Interviewer: What is the target, and where does the binder sit?

Designer: The target is an OmpR/PhoB-type domain-containing protein from Massilia. The binder, a nanobody, is modelled against a patch of strands and loops beside a helix. All structures and binding outcomes here are computed, not measured.

Interviewer: The target sequence is: MMGTMTRDERAGYTLSFADFDIEPRLRRLSRGGAVVRIGARAFDILWLLAEAPGQVLEHRYLLERAWAGRVVGEANLRVQIAALRRALDVEGVERYILNVPGRGYLLTAAVVRR

The starting nanobody is: QVQLVESGGGSVQAGGSLRLSCAASGYTNPILYSAWFRQAPGKGDERVAVIISSNGATNYADSVKGRFTISQDNAKNTVYLQMNSLKPEDTALYYCASGEEIGPGDLRLNWGQGTQVTVSS

Folding the sequences together gives this model.
């Protein structure tokens, strides 16, 4: 149920970790209630990771799902991950999006769906 | 060289309990995350539970929520999985993983060999 929005995913659930909220229906990321601006690809990647916290999502999987089957290189993924790390790393203390070299990325956070 | 050694597996009747342990040794970098996975016969790997080393935060697969509890003892470099209300569907090889920080934001995953859990009706 990742990448392409469906009617069920438009029901307005929230994925939360730390003081971040991900609202798929609104395509909005916020921290403590304040909007955090990120690009559309970065948002889709974060959403995929937050739906499967603690699970390594492979480079190919992320590319296929976030770019809707367009053929793009891994450099595009790395750019989006860097943007996400900056958006989520307010004081350089917590590292939520982690790289497993040669494999992919994971979100290391306790994610609550509400 | 990092070693992860699981213990505590075995055979149990449905409704029973088991406690798995995963003892880590030989690492020189911080462990950022630990997890339990399972592989049932003929099925792919399922992430069962995750614990974030720094703050103890946890996440669980829907299939085990309310029945399994992951915990850690940082003094012993050991991670536990308490499994209650076991079902035949929980029968699997259970193995642990640790995410060792090898650079800023980079993990090396280390894997244990696994311990078999068999739950009979």
């Amino acid at each position: 149920m990742m990448g392409t929005m469906t009617r069920d995913e438009r029901a307005g659930y929230t994925l939360s970790f730390a003081d971040f909220d991900i609202e798929p229906r609104l395509r909005r990321l916020s921290r403590g209630g304040a909007v955090v601006r990120i690009g559309a690809r970065a948002f889709d990647i974060l959403w995929l990771l937050a739906e499967a916290p603690g699970q390594v999502l492979e480079h190919r999987y992320l590319l296929e799902r976030a770019w809707a089957g367009r053929v793009v290189g891994e450099a595009n993924l790395r750019v989006q991950i860097a943007a996400l790390r900056r958006a989520l790393d307010v004081e350089g203390v917590e590292r939520y999006i982690l790289n497993v070299p040669g494999r992919g990325y994971l979100l290391t956070a306790a994610v609550v769906r509400r | 060289q990092v070693q992860l050694v699981e213990s505590g597996g075995g055979s149990v009747q449905a409704g029973g309990s088991l406690r798995l342990s995963c003892a880590a040794s030989g690492y020189t970098n911080p462990i950022l995350y630990s997890a339990w996975f399972r592989q049932a016969p003929g099925k792919g790997d399922e992430r069962v539970a995750v614990i974030i080393s720094s703050n103890g935060a946890t996440n669980y697969a829907d299939s085990v929520k309310g029945r399994f509890t992951i915990s850690q003892d940082n003094a012993k470099n050991t991670v536990y999985l308490q499994m209650n209300s076991l079902k035949p569907e929980d029968t699997a090889l259970y193995y642990c993983a640790s995410g060792e920080e090898i650079g800023p934001g980079d993990l090396r995953l280390n894997w244990g060999q696994g311990t078999q859990v068999t739950v009979s009706s």

How are variants compared?

Designer: Each is made from and judged against the parent sequence, meaning the best design so far. Numbering runs sequentially along each chain, without an antibody scheme.

Interviewer: Does changing the binder's Asp106 to Tyr leave binding better or worse?

Designer: Far worse, by prediction. Asp106, in CDR3, hydrogen-bonds to target Asn99, while the variant has no reliable placement on the target. A bulky ring may be unable to replace that short polar link.

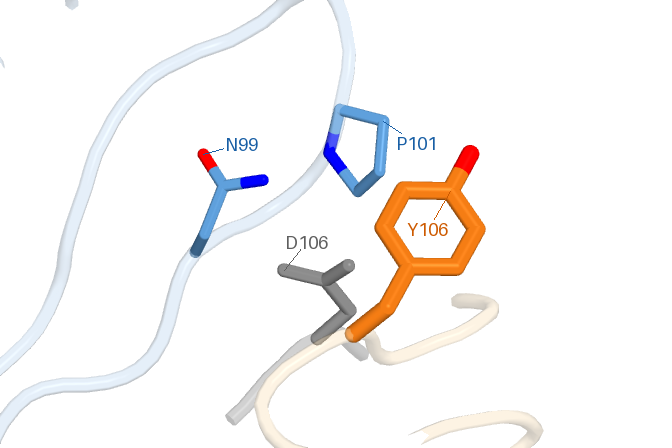
Asp106 to Tyr on the parent's pose, with the old side chain gray, the new one orange, and target Asn99 and Pro101 blue. Throughout, dashed lines are the polar contacts of just the one model drawn; the text counts only contacts that most of the models share.

Interviewer: True or false: Leu109 to Phe would favor binding.

Designer: False; it is predicted to disfavor binding. This CDR3 leucine rests against target Val100, and Phe reaches Val56 as well. The contacts don't explain the loss.

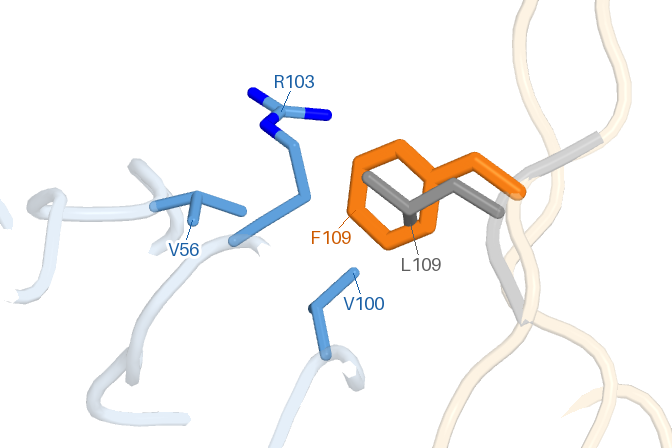
Leu109 to Phe beside target Val56, Val100 and Arg103.

Interviewer: Should Tyr33 to Leu, Asn59 to Gly and Leu107 to Phe go into affinity maturation together?

Designer: No; predicted binding falls sharply, with no dependable pose. In the parent sequence, Tyr33 and Leu107 both touch target Leu106, while Asn59 hydrogen-bonds to the target's Val111 backbone. All three CDRs change, so no single replacement takes the blame.

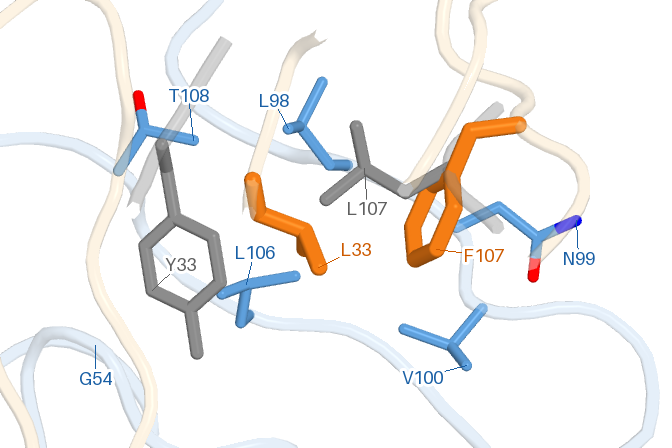
Leu107 to Phe and Tyr33 to Leu near target Leu98 and Leu106.

Interviewer: Is binding better or worse with Leu109 to Asp?

Designer: Much worse, in the model, and the pose is uncertain. A charged carboxylate probably makes a poor substitute for leucine against the target's hydrophobic Val100.

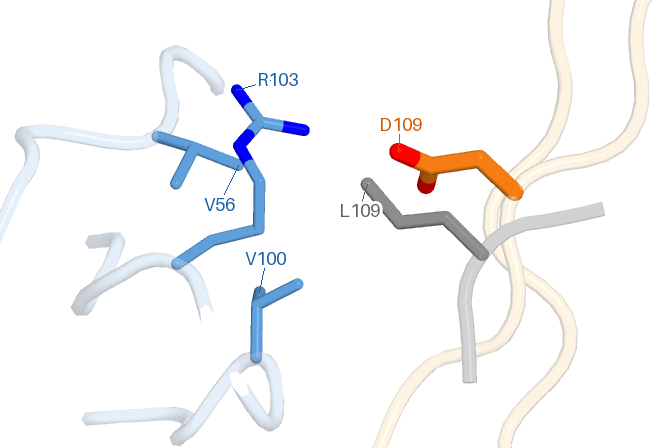
Leu109 to Asp beside target Val56, Val100 and Arg103.

Interviewer: True or false: Asp106 to Leu would help binding.

Designer: False; it is expected to hurt badly, and no convincing complex emerges. Leucine is near aspartate in size, but its side chain cannot hydrogen-bond to target Asn99, which suggests polarity matters here.

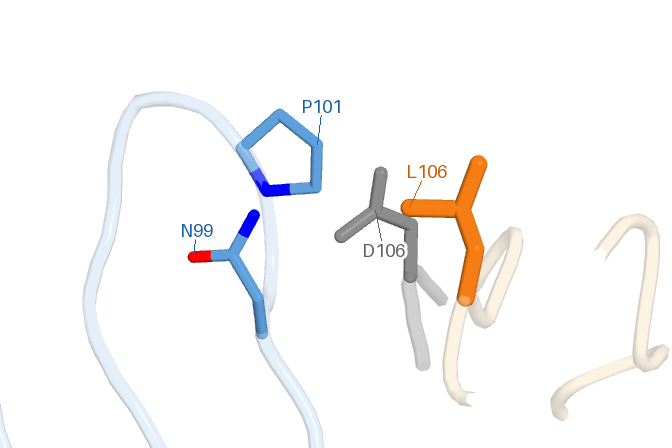
Asp106 to Leu on the parent's pose, near target Asn99 and Pro101.

Interviewer: Should Leu32 to Ala, Pro104 to Leu and Leu109 to Val go forward?

Designer: No; together they greatly undermine modelled binding and leave the placement unresolved. Shortening the leucines may weaken their packing against target Leu98 and Val100, and losing proline may loosen CDR3, but these effects aren't separable.

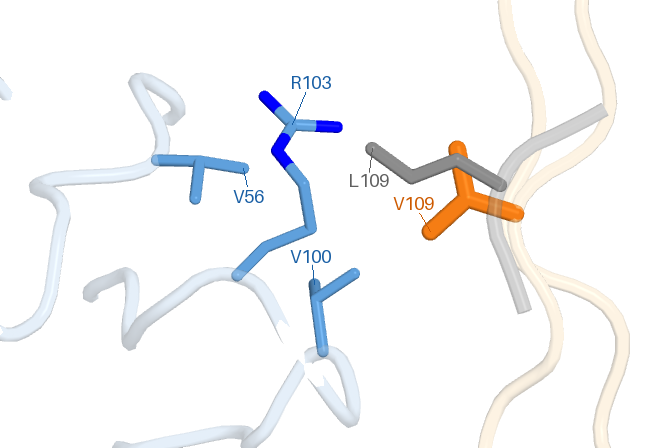
Leu109 to Val on the parent's pose, near target Val56 and Val100.

Interviewer: Does Gly105 to Ala leave binding better or worse?

Designer: Far worse, as computed. The backbone of this CDR3 glycine hydrogen-bonds to target Arg85 and Asn99, whereas the variant lacks a trustworthy pose. In this sequence, the loop may not accommodate the added methyl.

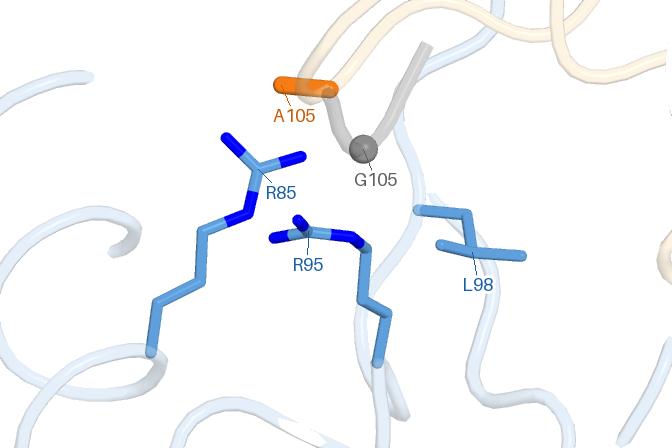
Gly105 to Ala on the parent's pose, near target Arg85, Arg95 and Leu98.

Interviewer: True or false: combining Ser54 to Leu, Gly105 to Ala and Leu107 to Ile would favor binding.

Designer: True, by prediction, and this becomes the parent sequence. In CDR2, Leu54 lies against target Arg95, where serine had no steady contact. Ile107 keeps target Leu98 and trades Leu106 for Val100. Ala105 loses the bond to target Arg85, but both CDR3 residues keep their backbone bonds to Asn99. Elsewhere, binder Asn59 and Pro104 gain hydrogen bonds to target Ala109 and Arg95, and binder Ile102 meets target Pro101. Since Ala105 alone was harmful, its effect seems to depend on the accompanying replacements.

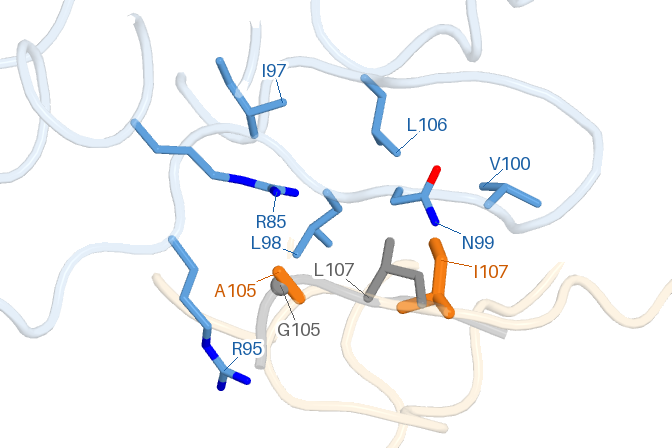
Leu107 to Ile and Gly105 to Ala near target Arg85, Leu98, Asn99 and Val100.

Interviewer: Should Ala105 to Phe go into affinity maturation?

Designer: Yes; it boosts predicted binding and joins the parent sequence. Phe105 keeps the backbone bond to target Asn99 and adds packing against Arg85 and Arg95. Aromatic rings pair well with arginine's flat, positive end, which plausibly explains the gain.

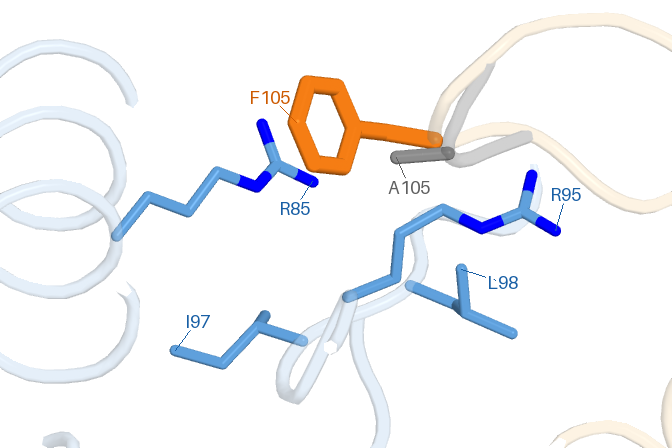
Ala105 to Phe beside target Arg85 and Arg95.

Interviewer: Is binding better or worse with Leu32 to Ser, Phe105 to Glu and Ile107 to Arg?

Designer: Predicted binding is far worse, with no settled pose. Leu32 only grazes target Arg95. Glu105 could complement the arginines but sacrifices the ring, and Arg107 brings charge to the target's nonpolar Leu98 and Val100. Any of the three may contribute.

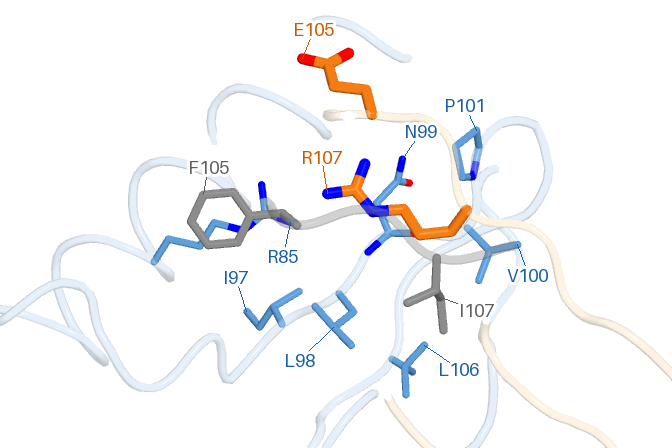
Ile107 to Arg and Phe105 to Glu on the parent's pose, near target Arg85, Leu98 and Val100.

Interviewer: True or false: Leu54 to Met, Asn55 to Gly and Phe105 to Lys would favor binding.

Designer: False; they strongly disfavor it in the model. Lys105 puts a positive charge beside target Arg85, probably causing repulsion. However, positions 54 and 55 also lose contact, and binder Asn59 loses its bond to target Ala109. Extra packing by binder Ile52 and Ile107 doesn't compensate.

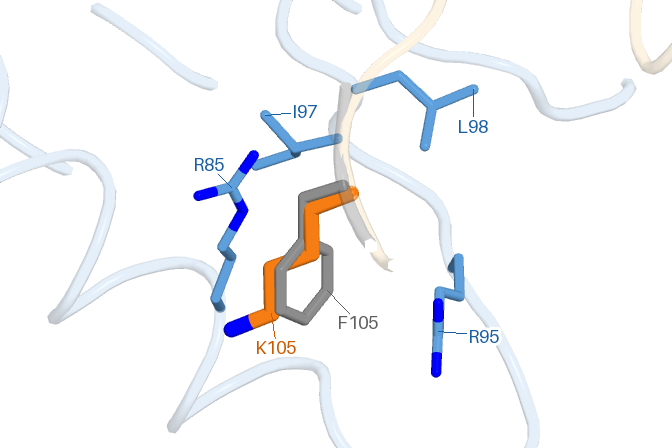
Phe105 to Lys beside target Arg85 and Arg95.

Interviewer: Should Ile52 to Tyr be adopted?

Designer: No; it is expected to undermine binding severely. Ile52, in CDR2, sits against target Thr108, and the variant cannot be placed with confidence. There may be too little room for a ring.

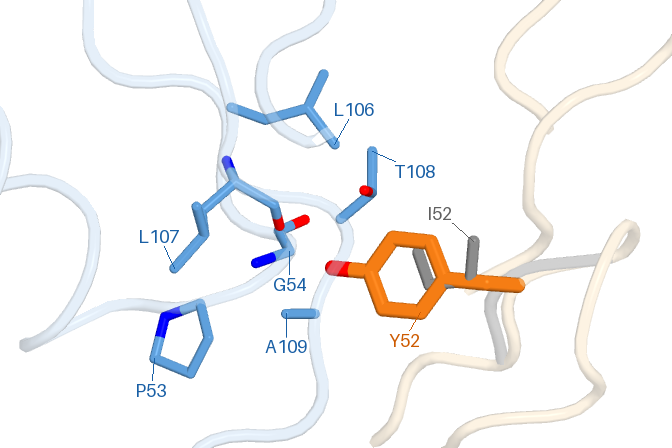
Ile52 to Tyr on the parent's pose, near target Thr108 and Ala109.

Interviewer: With Phe105 to Ile, does the nanobody hold the target more or less tightly than the parent sequence does?

Designer: Much less tightly, by prediction, with no reliable pose. Hydrophobicity alone seems insufficient: branched isoleucine offers target Arg85 and Arg95 no flat face, and may strain the loop.

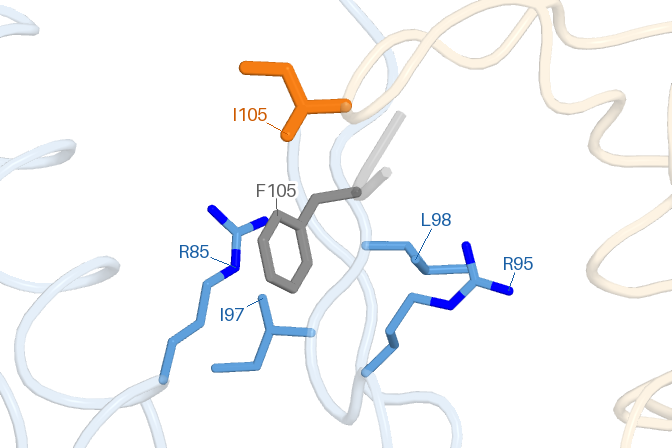
Phe105 to Ile on the parent's pose, near target Arg85 and Arg95.

Interviewer: True or false: Leu32 to Phe, Leu54 to Ser and Phe105 to Gly would help.

Designer: False; computed binding drops steeply. Phe32, in CDR1, leans on target Arg95, and Gly105 regains its bond to Arg85. But the packing from Leu54 and Phe105 disappears, as does binder Pro104's bond to target Arg95.

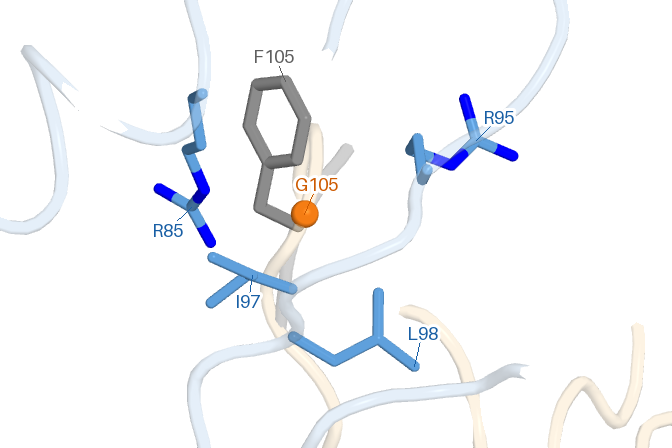
Phe105 to Gly within the combined variant, near target Arg85 and Arg95.

Interviewer: Should Phe105 to Gly go forward by itself?

Designer: No; it too greatly weakens predicted binding. The backbone bond to target Arg85 returns, but the ring's packing and Pro104's hydrogen bond are lost. This replacement alone could therefore explain the previous variant's decline.

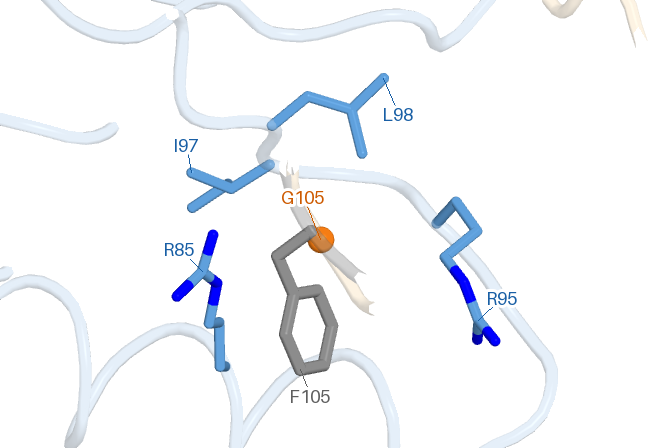
Phe105 to Gly beside target Arg85, Arg95 and Leu98.

Interviewer: Is binding better or worse with Leu54 to Ile?

Designer: Neither; modelled binding looks about equal, so Leu54 stays. Both side chains rest on target Arg95, suggesting that either branching pattern fits.

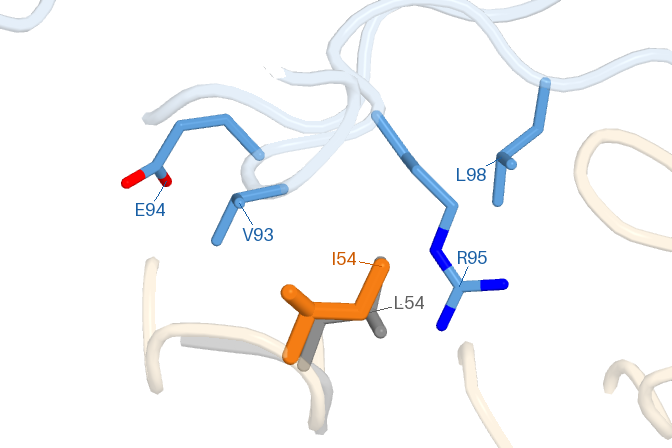
Leu54 to Ile near target Glu94 and Arg95.

Interviewer: True or false: Leu109 to Phe would favor binding in the current parent sequence.

Designer: False; the predicted loss is large this time. Leucine still touches target Val100, while the variant has no credible pose. The ring seems a poor fit in both backgrounds.

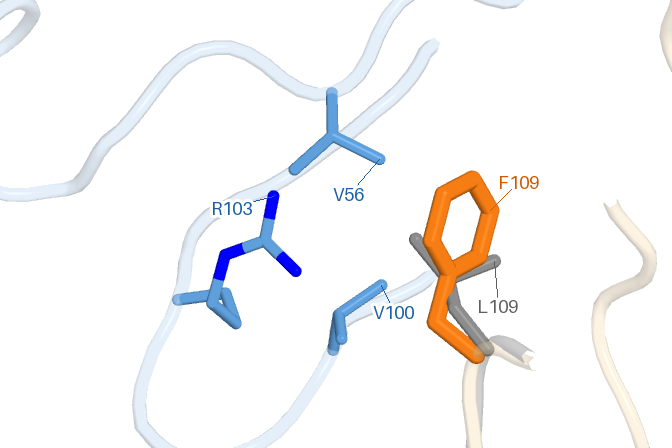
Leu109 to Phe on the parent's pose, near target Val56 and Val100.

Interviewer: Should Tyr33 to Phe, Thr58 to Gln and Asp106 to Thr go into affinity maturation?

Designer: No; expected binding is far weaker and the pose doubtful. Phe33 lacks the hydroxyl that bonds to the target's Gly54 backbone, and Thr106 may not preserve the link to Asn99. Thr58 only brushes target Ala110, but no replacement is isolated here.

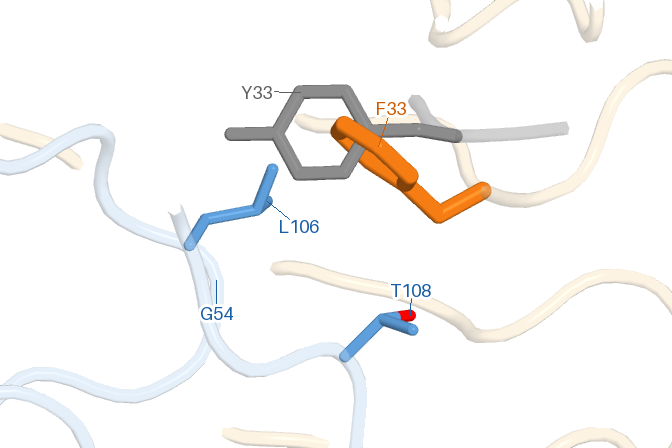
Tyr33 to Phe near target Gly54, Leu106 and Thr108.

Interviewer: Do Asn59 to Trp, Glu101 to Tyr and Ile107 to Glu leave binding better or worse?

Designer: Far worse, as modelled, with no clear placement. They remove the side chains that bond to the target's Ala109 and Val111 backbones and form a salt bridge with Arg95, and they put charge where Ile107 meets Leu98 and Val100. Each could be costly.

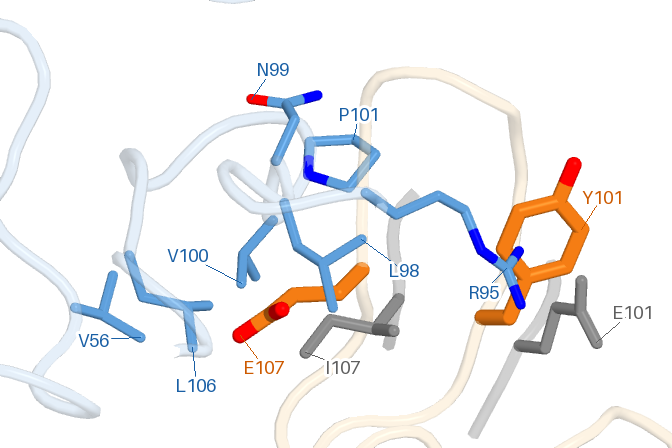
Ile107 to Glu and Glu101 to Tyr on the parent's pose, near target Arg95, Leu98 and Val100.

Interviewer: Which design comes out best overall?

Designer: The one carrying Ser54 to Leu, Gly105 to Phe and Leu107 to Ile. It is predicted to bind far better than the start, with a confidently modelled interface. Its sequence is: QVQLVESGGGSVQAGGSLRLSCAASGYTNPILYSAWFRQAPGKGDERVAVIISLNGATNYADSVKGRFTISQDNAKNTVYLQMNSLKPEDTALYYCASGEEIGPFDIRLNWGQGTQVTVSS

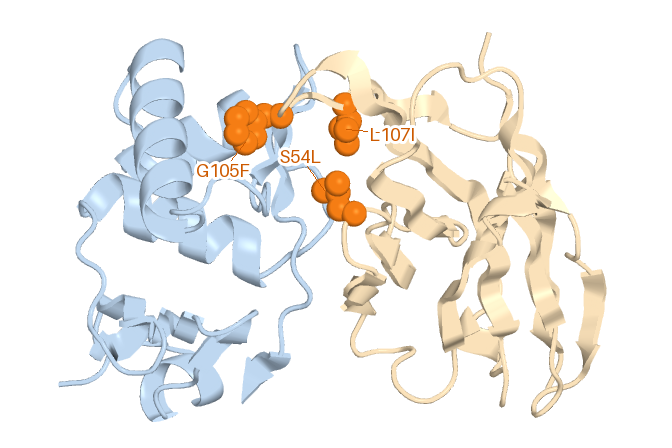
The final complex, with the target pale blue, the binder pale orange, and Leu54, Phe105 and Ile107 as orange spheres.

Interviewer: What does this target want from a binder?

Designer: The predictions favor a CDR3 whose backbone pairs with target Asn99 through positions 105 and 107. They favor phenylalanine at 105 against target Arg85 and Arg95, aspartate at 106 for Asn99, and aliphatic side chains at 107 and 109 over Leu98 and Val100. In CDR2, they favor isoleucine at 52 and either leucine or isoleucine at 54. The polar contacts of binder Tyr33, Asn59 and Glu101 look worth keeping, though those residues change only in combinations.

They disfavor rings at 52 and 109, aspartate at 109, leucine or tyrosine at 106, and swapping Phe105 for glycine or isoleucine. Charge at 105 or 107 also looks unfavorable, on the weaker evidence of combined replacements.